# A minibinder against a putative metal-binding protein

The binder covers a surface formed by two loops and their adjoining helices and strands on a putative metal-binding protein from the Terrabacteria group. It is a 94-residue minibinder that meets this surface with helices 2 and 3.

Target sequence: MQKTINVEGMMCVKCEGRVTKALNALEGVEVIKVSHEENVAVVEAADSVADQTLVDAVVNAGYAAAMA

Starting binder: GAIEEFERKLEEFPLSDRIKRKIARFMRVYRRVIVKNRDRVKDKEEYANKPKGIIEDYLDYIDENEVKLSKDTYRRLKEVMEEALFELLRQILN

The two are predicted to dock like this:
Amino acid sequence: MQKTINVEGMMCVKCEGRVTKALNALEGVEVIKVSHEENVAVVEAADSVADQTLVDAVVNAGYAAAMA
Amino acid sequence: GAIEEFERKLEEFPLSDRIKRKIARFMRVYRRVIVKNRDRVKDKEEYANKPKGIIEDYLDYIDENEVKLSKDTYRRLKEVMEEALFELLRQILN
Repeated sequence: MQKTINVEGMMCVKCEGRVTKALNALEGVEVIKVSHEENVAVVEAADSVADQTLVDAVVNAGYAAAMA
Repeated sequence: GAIEEFERKLEEFPLSDRIKRKIARFMRVYRRVIVKNRDRVKDKEEYANKPKGIIEDYLDYIDENEVKLSKDTYRRLKEVMEEALFELLRQILN
């Protein structure tokens, strides 16, 4: 299931890498896109993955997050 | 506040106005991130360590893509940014 996360605090392409790594580390999650210009992360997530798990991963990486 | 004090210190660095504005914007955006996450912070010291890698990544980005930073300028800038971070956390998380 494709999900979009609004992400605040990404200021360059290196920040995109941090968010990508944090989300790809989650079981059942595959990153489709992370864009600091659009302030989004788009993932394919298994139905068993809670939205809060996605948000927590981005917050623990050092950014702000909310489901779109 | 902590960002305005940081911006005053930043003015003394040997950097163009364009680069100074980019760095100041980075710190203002990061203040907003801290504010949005303040209710999720249980341990201020642990939270303070999260952005240190982000600061290094941003300075590396500047060094690689905008202007070459001398080793001394990089070190001093990182120190001042980290000091501002601690003050932001103190002010916001009280």

One target loop presents Met11 to the binder's Arg25, Phe26, Val29 and Tyr58. The other carries Gly62 and Tyr63 and meets the binder's Val33, Asn37 and Ile54. Around them, the target's Glu8, Lys14, Arg18 and Asp56 form salt bridges with the binder.

All structures and binding effects here are computed with a model, not measured.

## Helix 2 and the target's Glu8 strand

Following K36P, predicted binding to the target is reduced. The binder's Lys36 lies against target Glu8 and Ala64 and forms a salt bridge with Glu8, whereas the proline candidate cannot be placed reliably. Proline removes the charge and may also distort helix 2.

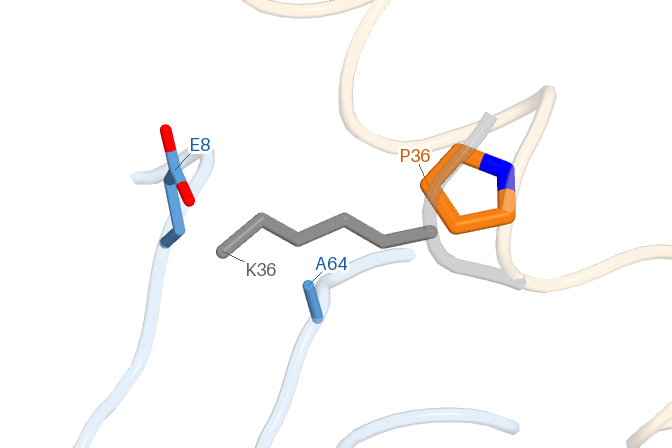
K36P beside target Glu8 and Ala64, with the old side chain in gray, the new one in orange and target residues in blue. Only one of the repeated predictions is pictured each time, with dashes for its possible hydrogen bonds; the text follows the consensus of the predictions, so the two can differ.

What R32L produces is essentially unaltered binding in the model. Leucine gives up Arg32's packing and salt bridge with target Glu8, and the binder's Lys36 lets go of Glu8 too. These bridges therefore seem dispensable, perhaps because exposed charges are nearly as well served by water.

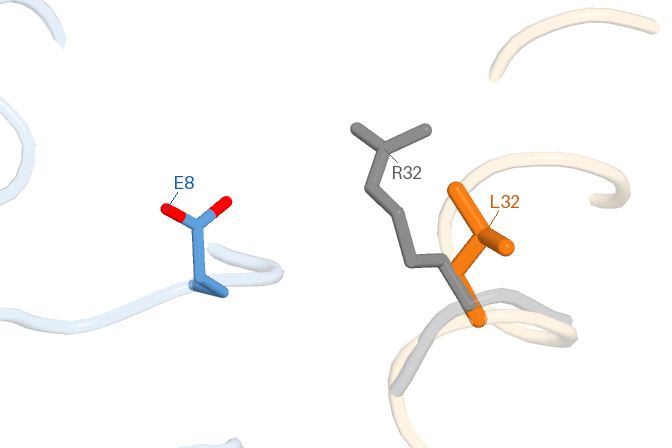
R32L beside target Glu8.

Relative to the running best, Y30M makes the design a better predicted binder. The binder's Tyr30 only grazes target Gly62, and methionine makes no lasting target contact, so the contacts do not explain the gain. This candidate becomes the running best, and Y30M is carried forward.

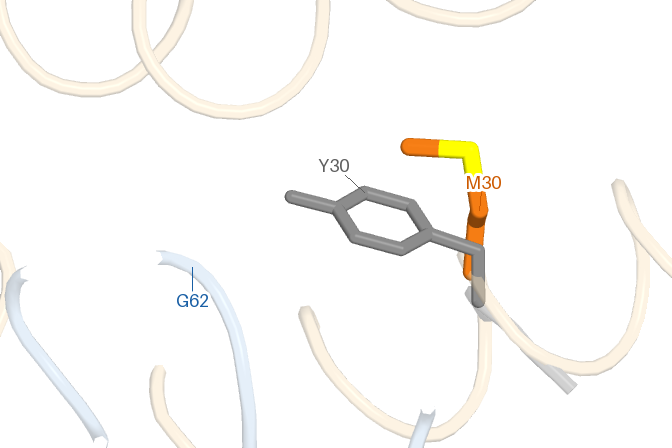
Y30M beside target Gly62.

## The target's Tyr63 loop and the binder's periphery

Following D63S, modelled binding is about the same. Neither residue at this helix 3 position holds on to the target. Elsewhere, binder Tyr61 picks up target Val13 while binder Arg40 leaves target Val59. The swap is not kept.

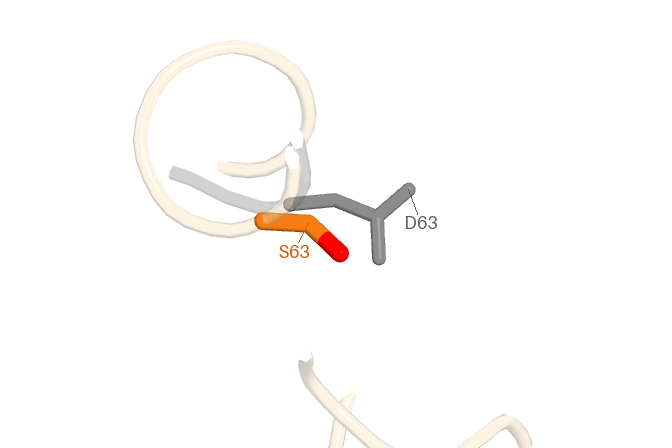
D63S, with no target residue close enough to draw.

What N37R produces is much weaker predicted binding. On binder helix 2, Asn37 rests on target Val59 and hydrogen-bonds to the backbone of Tyr63. Arginine touches Val59, Gly62 and Tyr63, but its hydrogen bond goes to the Val59 backbone, and binder Lys50 stops packing against target Asn60. The short amide probably offers a fit that the longer, charged side chain cannot reproduce.

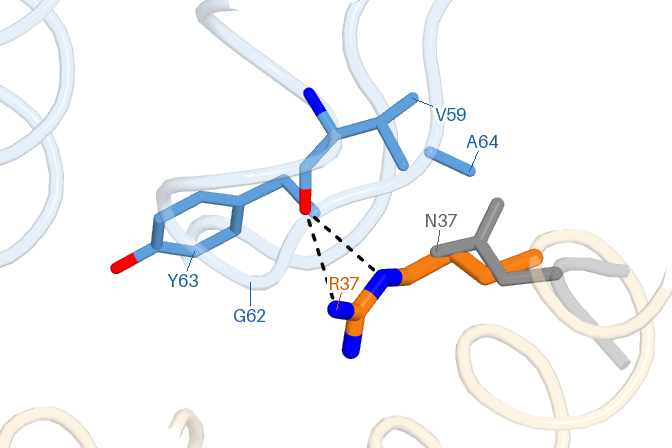
N37R among target Val59, Gly62, Tyr63 and Ala64.

Relative to the running best, E5K with D63S gives a roughly equivalent binder in the model. Neither position, on helices 1 and 3 respectively, engages the target before or after, which may be why the charge changes are tolerated.

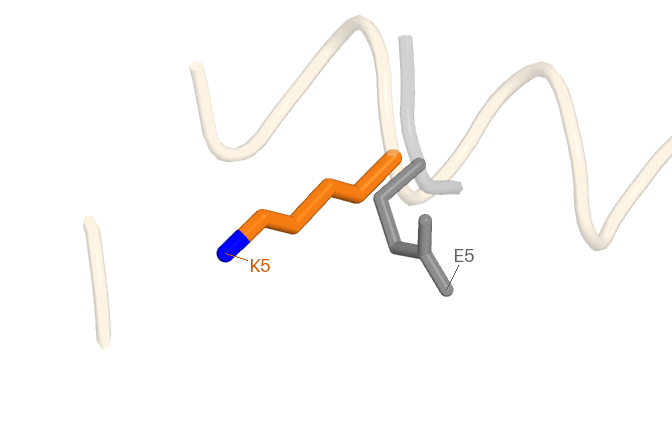
E5K, with no target residue within drawing range.

Following V35A, computed binding is essentially unaltered. Although position 35 belongs to helix 2, neither valine nor alanine keeps a target contact there. Binder Val33 gains a contact with target Glu8, to no evident benefit.

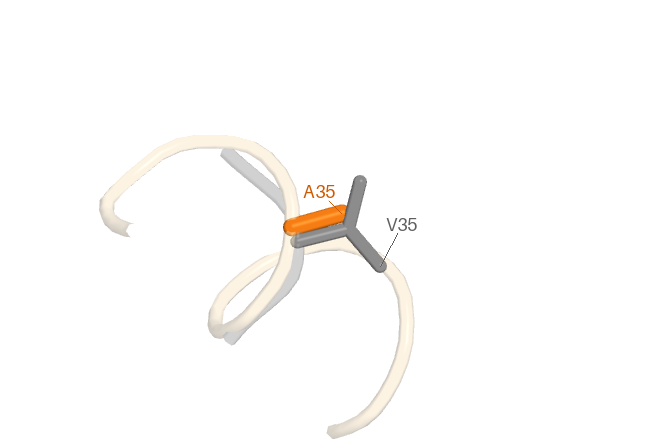
V35A, with no target residue near enough to show.

## Binder Val33 and the surrounding helices

What R32G and V33K together produce is far weaker predicted binding, with no dependable model of the complex. Beforehand, binder Arg32 pairs with target Glu8 and Val33 sits against target Tyr63. Lysine may bring a charge into a snug nonpolar site, and glycine may loosen the helix, but their effects cannot be separated.

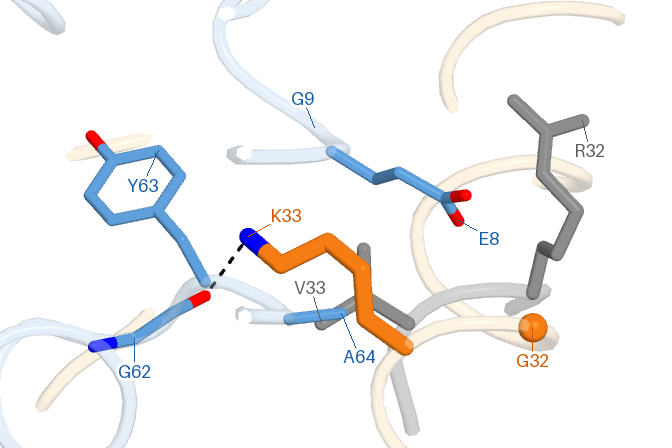
V33K and R32G near target Glu8, Gly9, Gly62, Tyr63 and Ala64.

Relative to the running best, E5K alone leaves predicted binding about level. Position 5 again makes no steady contact with the target, and binder Tyr61 loses its contact with target Lys14 at no apparent cost.

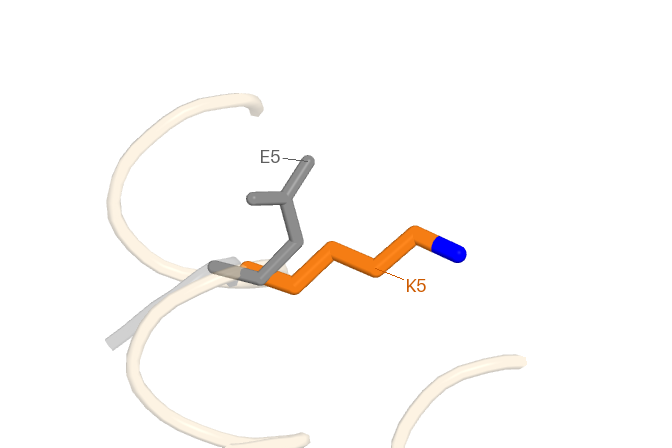
E5K, with no target residue close enough to appear.

Following V33M with D57E, modelled binding is sharply reduced, and the binder's placement becomes uncertain. In the running best, Val33 meets target Tyr63, while Asp57 on helix 3 lies against target Lys14 and forms a salt bridge with Arg18. Both swaps preserve chemical character but add length, suggesting that at least one site has little room to spare.

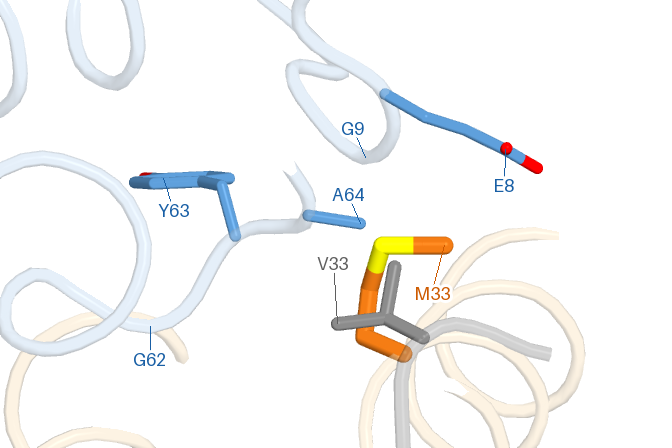
V33M near target Glu8, Gly9, Gly62, Tyr63 and Ala64.

What K36W with I54Q produces is weaker binding in the model. Binder Trp36 keeps target Ala64 but loses Glu8. Gln54 retains isoleucine's contacts with target Gly62 and Tyr63 and adds a hydrogen bond to the Gly62 backbone. Binder Arg32 also loses its packing against Glu8, and Arg40 releases target Asp56 and Val59. The cost could come from bulk at 36, polarity at 54, or both.

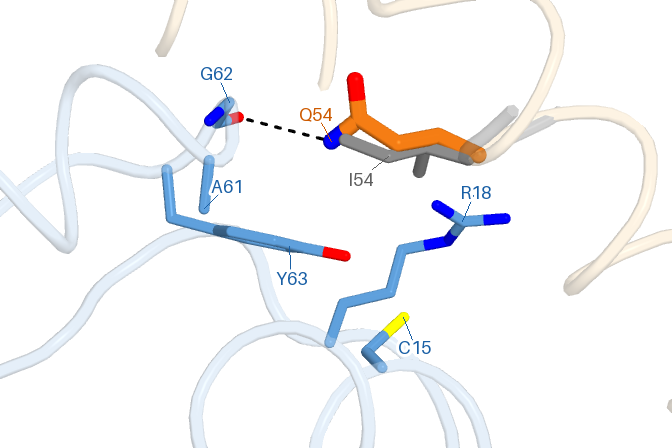
I54Q among target Cys15, Arg18, Ala61, Gly62 and Tyr63.

Relative to the running best, V33H makes the design a far poorer predicted binder. Valine nestles against target Tyr63, whereas the histidine candidate has no reliable bound arrangement. This swap isolates position 33. Histidine, lysine and methionine are all larger than valine, so crowding is a plausible common explanation.

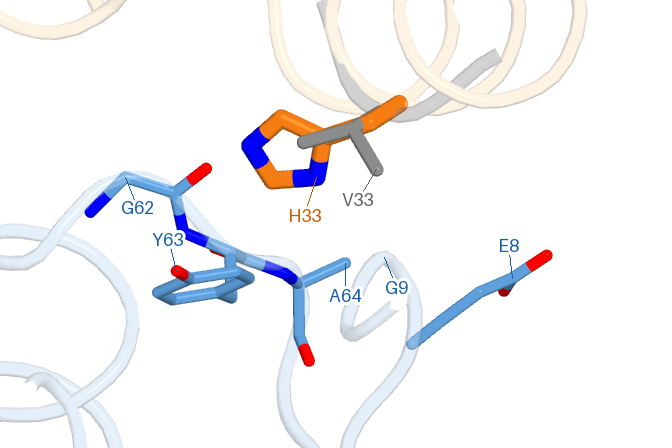
V33H laid onto the earlier design's pose, near target Glu8, Gly9, Gly62, Tyr63 and Ala64.

## Helix 3 and the interface rim

Following R40N with Y61D, predicted binding is reduced. Binder Asn40 lacks arginine's salt bridge to target Asp56 and its contact with Val59. Asp61 keeps tyrosine's contact with target Cys12 but not Lys14, and binder Arg25 leaves target Met11. Shorter reach may explain the decline, though neither swap is tested alone.

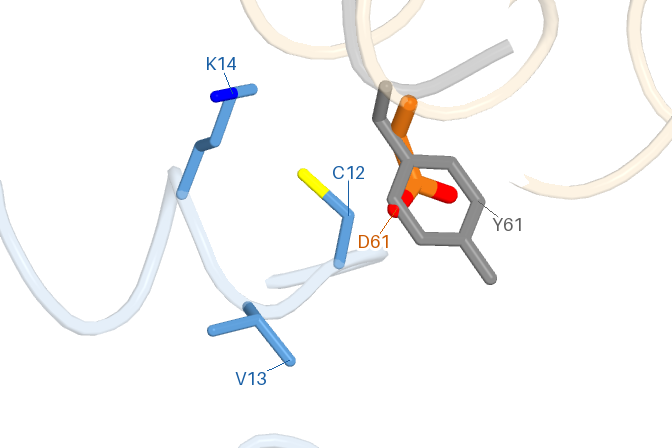
Y61D beside target Cys12, Val13 and Lys14.

What Y58M produces is nearly unaltered computed binding. Binder Tyr58 presses against target Met11, which methionine only brushes, while binder Tyr61 gains target Val13. The ring at 58 appears replaceable, but the running best stays as it is.

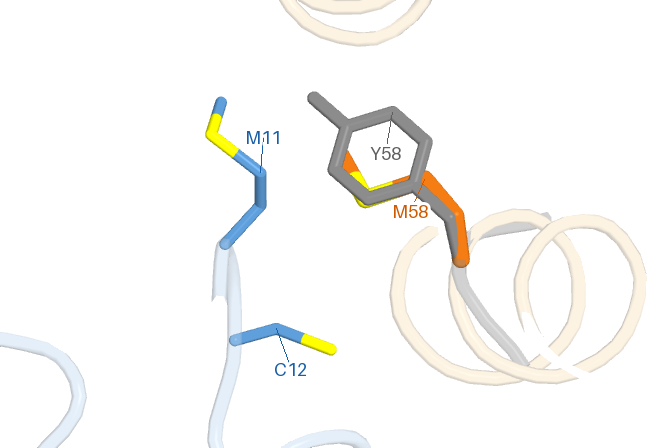
Y58M beside target Met11 and Cys12.

Relative to the running best, K36H with D60N gives a poorer binder in the model. Binder His36 holds target Ala64 but loses Glu8, and Asn60 still touches target Lys14, now without a complementary charge. Binder Arg32 and Arg40 lose packing against target Glu8 and Val59, respectively. Weaker charge pairing and looser packing may both contribute, and neither swap can be singled out.

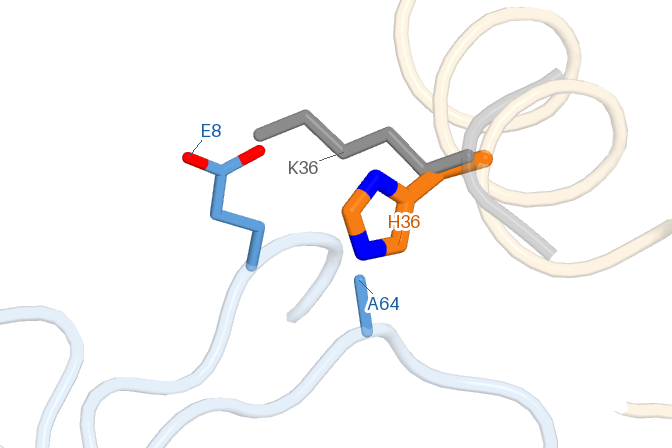
K36H beside target Glu8 and Ala64.

Following K50N with D57W, predicted binding is greatly reduced, and no trustworthy complex emerges. Binder Lys50 normally touches target Asn60 and hydrogen-bonds to its backbone, while Asp57 meets target Lys14 and Arg18. A bulky, neutral tryptophan seems ill suited to that basic patch, although K50N may share responsibility.

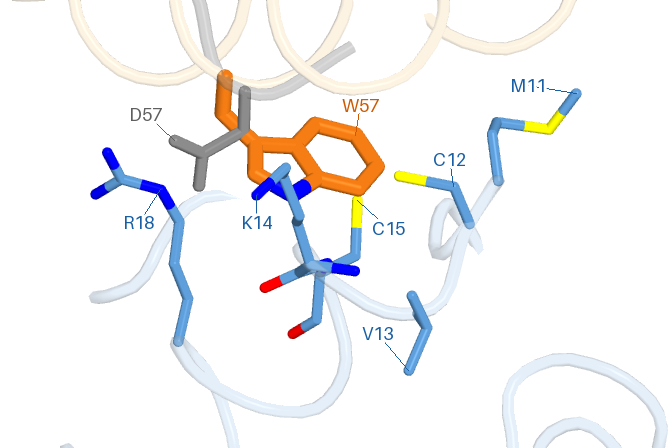
D57W laid onto the earlier design's pose, near target Met11, Cys12, Val13, Lys14, Cys15 and Arg18.

What E5K with P51L produces is much tighter predicted binding. Binder Pro51 has no stable target contact, but leucine reaches target Gly62. Binder Ile54 also gains target Arg18, while Lys50 loses its packing against target Asn60. Position 5 still makes no steady contact, and E5K alone changes little, so P51L is the likely source. Leucine adds nonpolar surface and may let helix 3 adopt a more regular shape. Both swaps are kept.

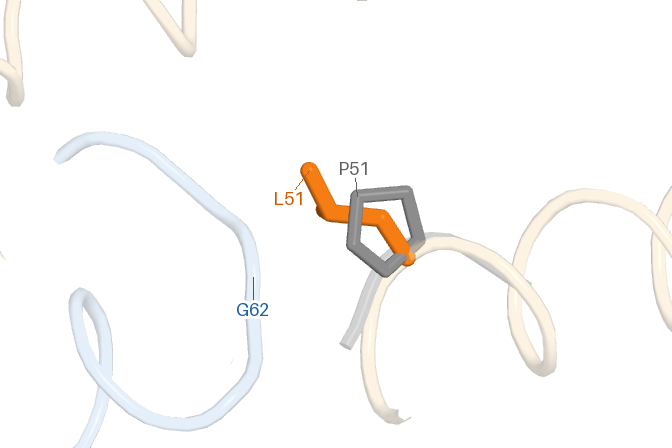
P51L beside target Gly62.

## The whole interface

The best design overall carries E5K, Y30M and P51L. It is predicted to bind far better than the starting binder, and its interface is modelled with confidence.

Final binder: GAIEKFERKLEEFPLSDRIKRKIARFMRVMRRVIVKNRDRVKDKEEYANKLKGIIEDYLDYIDENEVKLSKDTYRRLKEVMEEALFELLRQILN

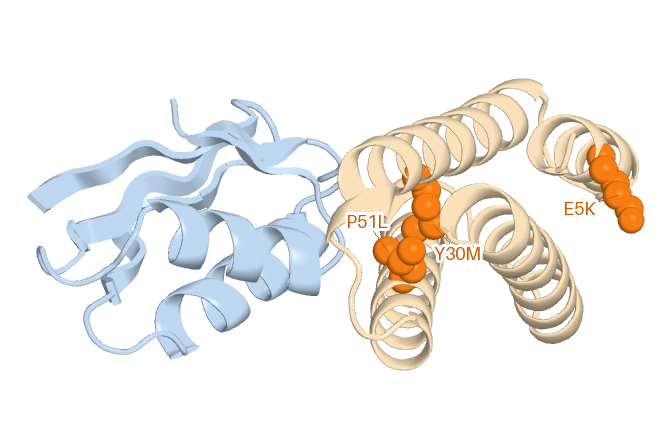
The final complex, with the target in pale blue, the binder in pale orange and side chains that differ from the start as orange spheres.

At the target's Gly62 and Tyr63 loop, the predictions favor a close fit: a small nonpolar side chain at binder position 33, a short amide at 37 to bond with the backbone, and leucine at 51 alongside Ile54. They also favor methionine over tyrosine at 30, for reasons the contacts leave open.

Facing target Lys14 and Arg18, the favored design is acidic, with Asp57 supported by Asp60 and Glu64. It also retains Lys36, Arg40 and Tyr61, although the evidence for these rim positions comes mostly from paired swaps, and Glu64 is untested. Binder Arg25, Phe26 and Val29, also untested, cover target Met11. Leucine at 32, alanine at 35, methionine at 58 and serine at 63 are tolerated.

The predictions argue most clearly against larger side chains at binder positions 33 and 37 and against proline at 36, and more tentatively against replacing the short, acidic Asp57.